The target is a GAF domain-containing protein from Planctomycetota.

Target sequence: MVGSPSASSVSSRETCAAGFLTAVDSPSHGIFGGYLLVDTVGRPLEFYCTAPIRVSRAQQILYGHTLESHLHGKQIGATLIEESSLEPRVVLTDLPAMLHAGIHTSVPLGLVKTNEEESSSCELGMLRIGSRSVRFDGNNESLVSLMRERLSFLDPQFDVAEPFERIRAAIEEAQKR

Starting minibinder: MRRRRRRVFAAEARFGGITFELTVLRIGDEDFPVMKIRFRAFSEEERREGREELEELLRRARLSEEFRRFVERLAELLA

Folding the sequences together gives this model.
């Protein structure tokens, strides 16, 4: 007889998933946050988007040059990561200011380099994933080793820069009339 | 640190093989809507019924007209 308590309503959170975090800044629509969680080969698991944020003149004045880290990192990034029901192994972004979400969350965050900024000499804190370089905040070799392990579940053919285009396309299409 | 946040609205609807969950967070004195989308397969009958659920969810949430239309457009794109 199986009379034990029913399975906990709290399901396992550890999923082989990666999160992709970005924002779409439209002068006429405001700033939308987007966050896509994908499986091993890039199939979508969950997608989050925010209502548009419009920056008031007061915010522009009061935050000055810290505005972007507040909007991307705190208001958008930390919120979306915290609201996720999945716990991805890592969150990647293509916006440097999104790395500031790391102050507000425990999930590792990395910046995917989509440009040829790598022509400079070797940089600490960089990790190659396919044809892309990913920088994690700080020049800590143990962090790079951890991130390599956390990303090892991804299909080697998966382009870690591609999901950002899907997010932008979805948000931009939804903004149309 | 962070301001207190709490959910002041949460509801879900299923549409076009997709689950839509709307959460409205109150952070300080501001409401911050977040749309979450989960992907799974649904039958064709479930797809049709889900549109009515989504429309009702959006009415209950009392979103800005701009964001309501954004969500409706996103749902049509993904369904």
């Amino acid at each position: 007889m199986v009379g034990s308590p029913s399975a906990s309503s709290v399901s396992s959170r550890e999923t082989c998933a990666a999160g992709f975090l970005t924002a779409v800044d439209s002068p006429s629509h405001g700033i939308f946050g987007g966050y896509l969680l994908v499986d091993t080969v890039g199939r979508p698991l969950e997608f989050y988007c925010t209502a548009p944020i419009r920056v008031s003149r007061a915010q522009q004045i009061l935050y000055g040059h810290t505005l972007e880290s507040h909007l991307h990192g705190k208001q958008i990034g930390a919120t979306l990561i915290e609201e996720s029901s999945l716990e991805p192994r890592v969150v990647l972004t293509d916006l440097p200011a999104m790395l500031h979400a790391g102050i507000h969350t425990s999930v590792p965050l990395g910046l995917v380099k989509t440009n040829e900024e790598e022509s400079s000499s070797c940089e600490l804190g960089m990790l190659r994933i396919g044809s892309r370089s990913v920088r994690f905040d700080g020049n800590n070799e143990s962090l790079v080793s951890l991130m390599r392990e956390r990303l090892s579940f991804l299909d080697p053919q998966f382009d870690v820069a591609e999901p950002f285009e899907r997010i932008r396309a979805a948000i931009e299409e939804a903004q149309k009339r | 640190m962070r301001r207190r946040r709490r959910r002041v609205f949460a509801a879900e609807a299923r549409f076009g093989g997709i689950t839509f969950e709307l959460t409205v967070l109150r952070i300080g004195d501001e409401d911050f809507p977040v749309m979450k989308i989960r992907f799974r397969a649904f039958s064709e009958e479930e797809r049709r019924e889900g549109r009515e659920e989504l429309e009702e969810l959006l009415r209950r949430a009392r979103l800005s007209e701009e964001f309501r239309r954004f969500v409706e457009r996103l749902a049509e794109l993904l369904a």

None of these binders has been made or tested, so every structure and binding effect is a prediction.

The first design combines I37H, E66A and F67R. Binder I37 pairs its backbone with target F47 and packs against it, E66 forms a salt bridge with target R54, and F67 rests on target T50, A51 and P52. The predicted interaction suffers badly, and no reliable pose emerges. Losing two hydrophobic side chains and a charge pair could each contribute. The starting design remains the reference.

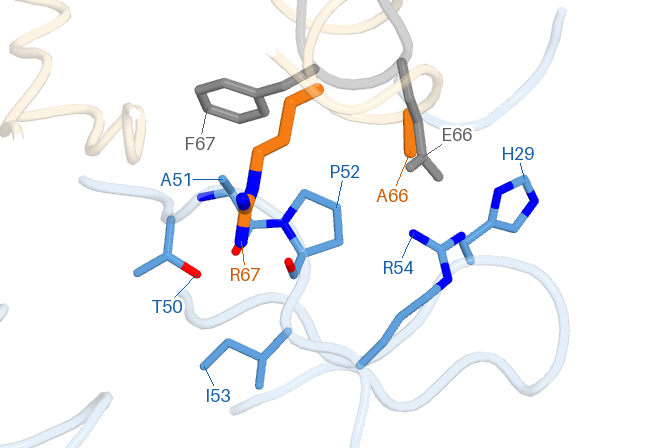
F67R and E66A overlaid on the earlier pose near target A51, P52 and R54, with old side chains gray, new ones orange and target residues blue. Each close-up shows one of several predicted models, with close polar atoms joined by dashes; the text counts only contacts that most of the models share.

Next come R4F and M35F. Binder R4 has no steady partner, while M35, in the third strand, packs on target C49 and hydrogen-bonds to its backbone. Affinity is expected to increase, and this design becomes the reference. F35 keeps the C49 contacts and F4 grazes target K74. Either ring might bury more nonpolar surface, but the contacts change too little to say which matters.

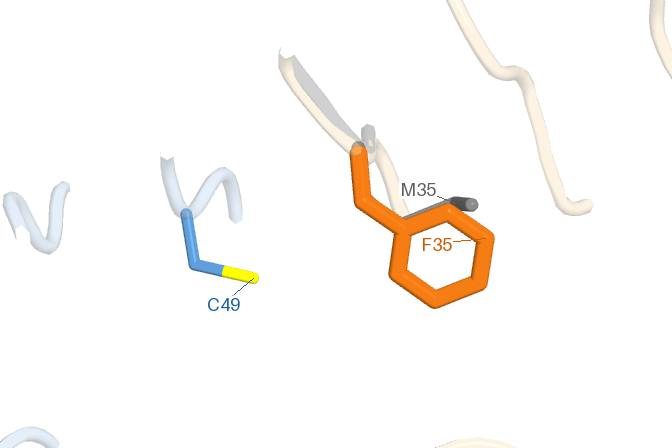
M35F beside target C49.

R38F replaces a third-strand arginine that lies against target E46 and forms a salt bridge with it. With this substitution, the binder is predicted to bind better, making it the new reference. F38 still packs on E46, and binder K36 gains a salt bridge to target E83. The ring may cover the glutamate's carbon chain well, and the original charge pair seems dispensable.

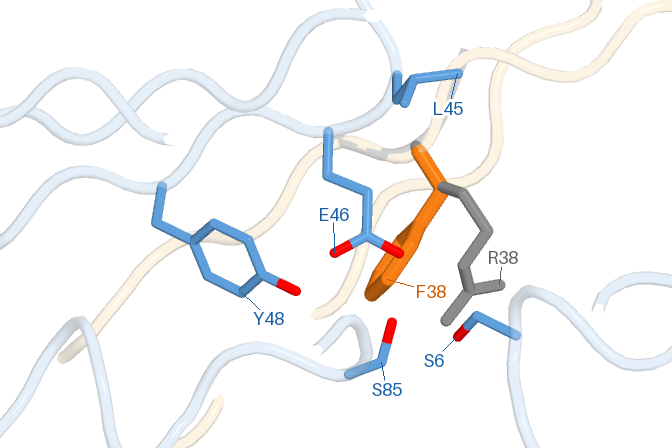
R38F near target L45, E46 and Y48.

Another design pairs R5H with I37R. Binder R5 hydrogen-bonds to target K74 and T79, packs on A78 and T79, and forms a salt bridge with E82; I37 sits on target F47. The pair severely impairs modelled binding and is dropped. No dependable pose is found. Histidine lacks arginine's reach, and a charge may suit the F47 surface poorly. Replacing I37 also accompanied a lost pose in the first design, though neither design changes it alone.

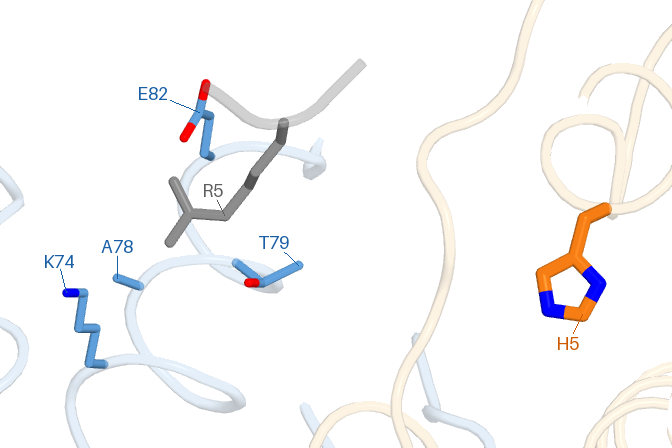
R5H overlaid on the earlier pose, with target K74, A78, T79 and E82.

R40Y and L74F alter a binder loop residue with no steady contact and a second-helix leucine touching target A170 and A174. The predicted change in binding is negligible, so the reference stays. Y40 brushes target E46 and F74 extends to target F47, while binder F35 loses its packing on C49. The gains and the loss may cancel.

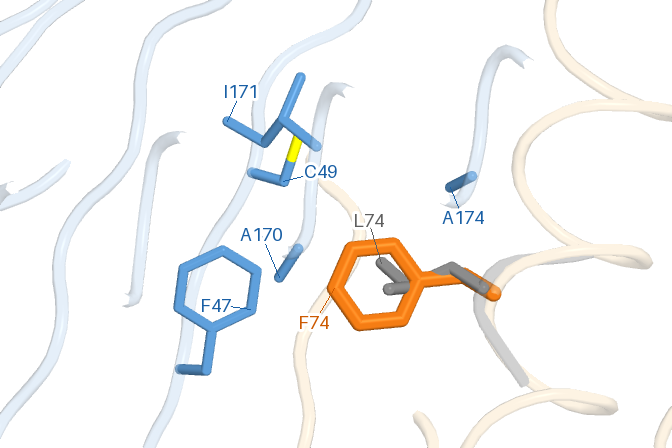
L74F among target F47, A170 and A174.

P33I comes with R73L. Binder P33 packs on target A51 and pairs with its backbone. R73 lies along target A174, K176 and R177, hydrogen-bonding to the backbone of E173 and K176. The modelled interaction suffers heavily, and neither substitution is kept. I33 retains the A51 contacts, but L73 touches only A174, and the E66 salt bridge to target R54 disappears. Leucine's side chain cannot donate hydrogen bonds, which may cost more than is gained by removing a positive charge near R177.

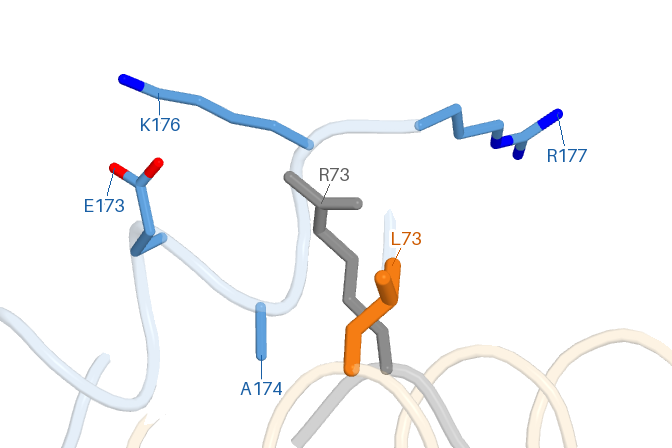
R73L beside target E173, A174, K176 and R177.

F32Y, V34D and F70Y follow. Binder F32 contacts target T50, I53, Q75 and T79, and V34 contacts L80. Binder F70 nestles among the target's own F32, C49, I171, A174 and Q175. Affinity is expected to fall sharply, leaving the reference in place. No convincing pose forms. All three substitutions add polar groups at packed sites, where shedding water is likely costly, especially for aspartate.

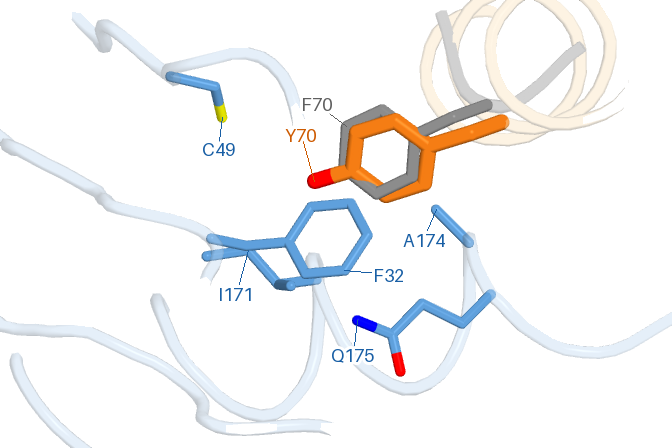
F70Y with target F32, C49, I171, A174 and Q175.

F67E alone swaps the second-helix ring lying across target T50, A51 and P52. The binder is predicted to bind far worse, and the substitution is discarded. E67 reaches only A51, and new contacts from binder F35 to T50 and A51 do not make up for it. This uncharged stretch seems to want a broad nonpolar cover.

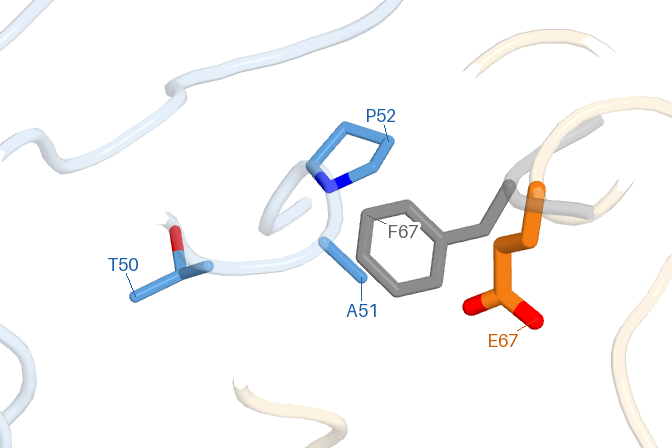
F67E next to target T50, A51 and P52.

F38L and F67L put leucine in place of the binder rings on target E46 and on T50 through P52. Together they weaken predicted binding, so both phenylalanines stay. L38 still touches E46, but L67 holds only A51, and the salt bridges to target E83 and R54 are lost. The shrunken footprint resembles that of E67, suggesting that size or shape matters here alongside hydrophobicity.

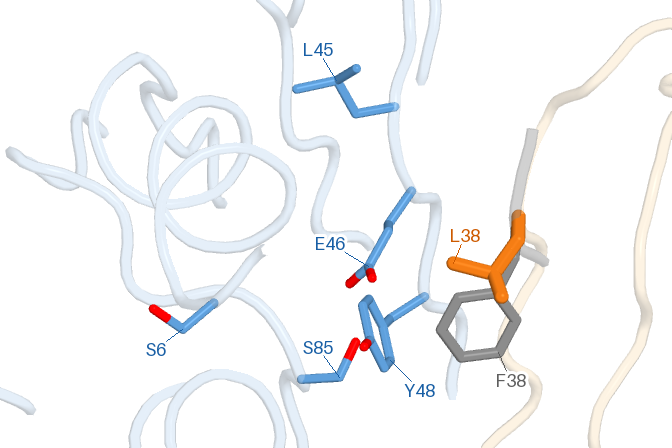
F38L near target L45, E46 and Y48.

The next design carries F38D, F39V and F70V. Binder F38 touches target E46, F39 spans target P44 through F47, and F70 fills the site around C49 and I171. The computed effect on binding is about nil, and the reference is unchanged. D38 sits near the like-charged E46, V39 keeps only L45, including the backbone bond, and V70 keeps only target F32. Binder K36 switches its salt bridge from E83 to E46, which may compensate, but the contacts do not really explain such tolerance.

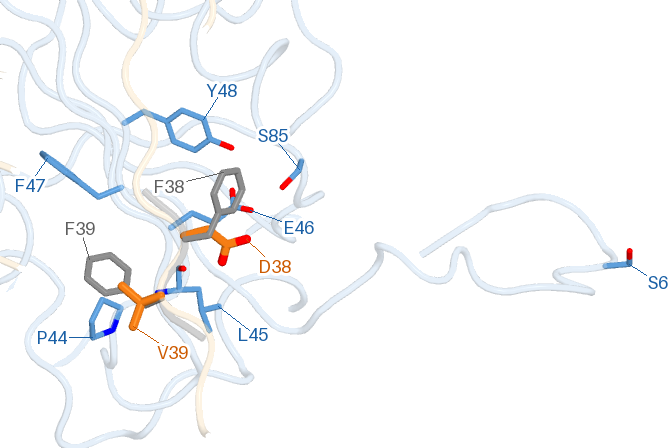
F39V and F38D along target P44 through Y48.

P33W and L74V change the binder residues on target A51 and on A170 and A174, respectively. The predicted interaction suffers greatly, and the design is set aside. W33 preserves the A51 contacts, while V74 touches only A174. These small differences hardly account for the drop. Proline may help shape the strand, or valine may sit poorly in the helix.

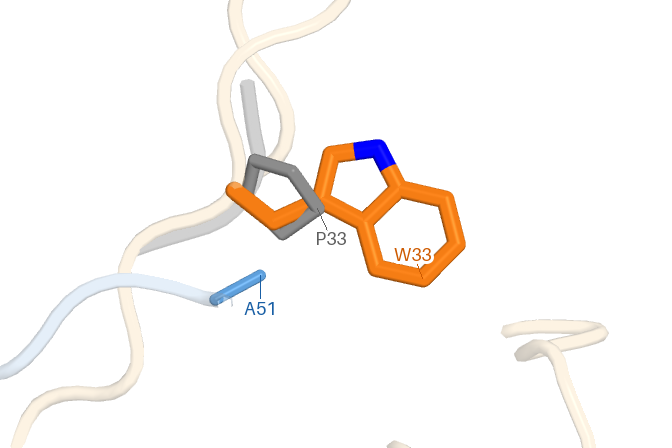
P33W beside target A51.

R5Y, A10S and V34I arrive together. Binder R5 reaches target K74, A78, T79 and E82, A10 has no steady contact, and V34 touches target L80. Affinity is expected to rise, and all three enter the reference. Y5 packs on T79, E82 and E83 and hydrogen-bonds to E83, I34 adds E83 to its L80 contact, and S10 stays clear. Binder F4 now settles on target A78, T79 and H104. Fuller coverage of this helical surface is a likely reason, though no single substitution can be credited.

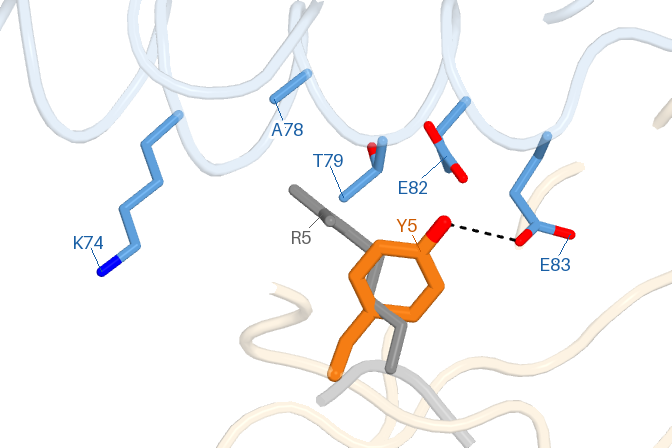
R5Y with target K74, A78, T79, E82 and E83.

In E55L, R62G and L77I, only binder L77 starts with steady contacts, to target E173 and A174. The variant is predicted to bind about the same and is not adopted. I77 keeps both partners, as might be expected of a similar side chain, and the other two positions remain off the interface.

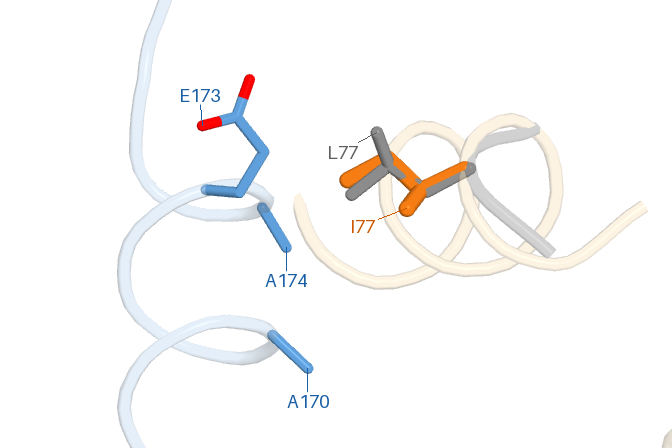
L77I near target A170, E173 and A174.

D31N and S43T affect binder strand and loop residues with no steady hold on the target. They impair modelled binding, so the reference stands. Neither new residue makes a lasting contact, leaving the decline unexplained.

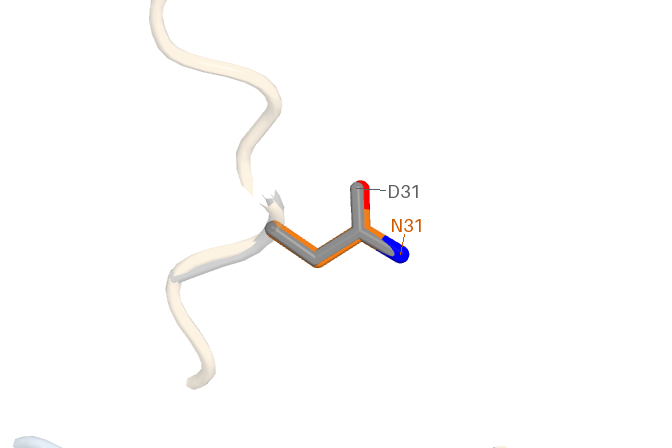
D31N, with no target residue close enough to draw.

S43T is then tried alone, at the same noncontacting loop position. The predicted change is again a decrease, and serine is retained. T43 stays off the target, while binder R73 loses its packing on target R177. Threonine's branch might disturb the loop, and it could account for the previous result without D31N.

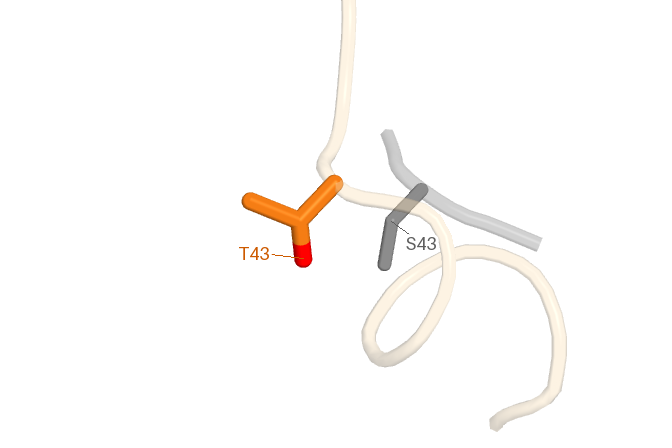
S43T, with no target residue near enough to show.

The best design carries R4F, R5Y, A10S, V34I, M35F and R38F, and is predicted to bind far better than the start.

Final sequence: MRRFYRRVFSAEARFGGITFELTVLRIGDEDFPIFKIFFRAFSEEERREGREELEELLRRARLSEEFRRFVERLAELLA

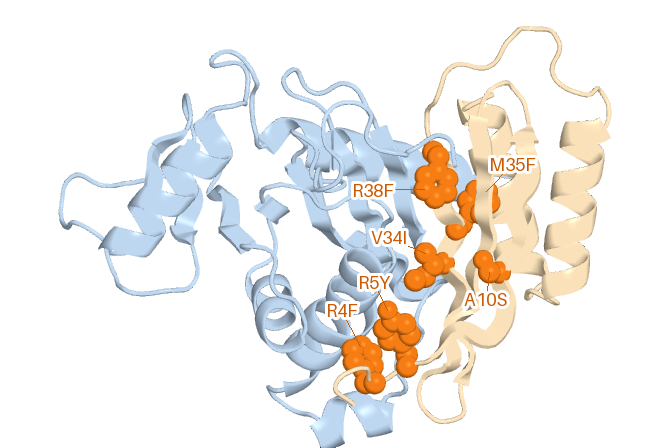
The final complex, with the target pale blue, the binder pale orange and substituted side chains as orange spheres.

The predictions favor a binder strand whose positions 33, 35, 37 and 39 pair with the backbone of target A51, C49, F47 and L45. The best-supported side chains are phenylalanine at binder 67, covering target T50 through P52, and phenylalanine over arginine at 38. Evidence from combined substitutions favors aromatics at 4, 5 and 35, isoleucine at 34 and 37, proline at 33, and arginine at 73 to bond with the backbone at the target's C-terminal end. Binder 39 and 70 make broad contacts but tolerate valine in at least one combination.

The models disfavor charge at binder 67 and, less certainly, polar replacements at 32, 34, 37 and 70 or a smaller residue at 74. They also prefer serine to threonine at 43, even though that position makes no steady contact with the target.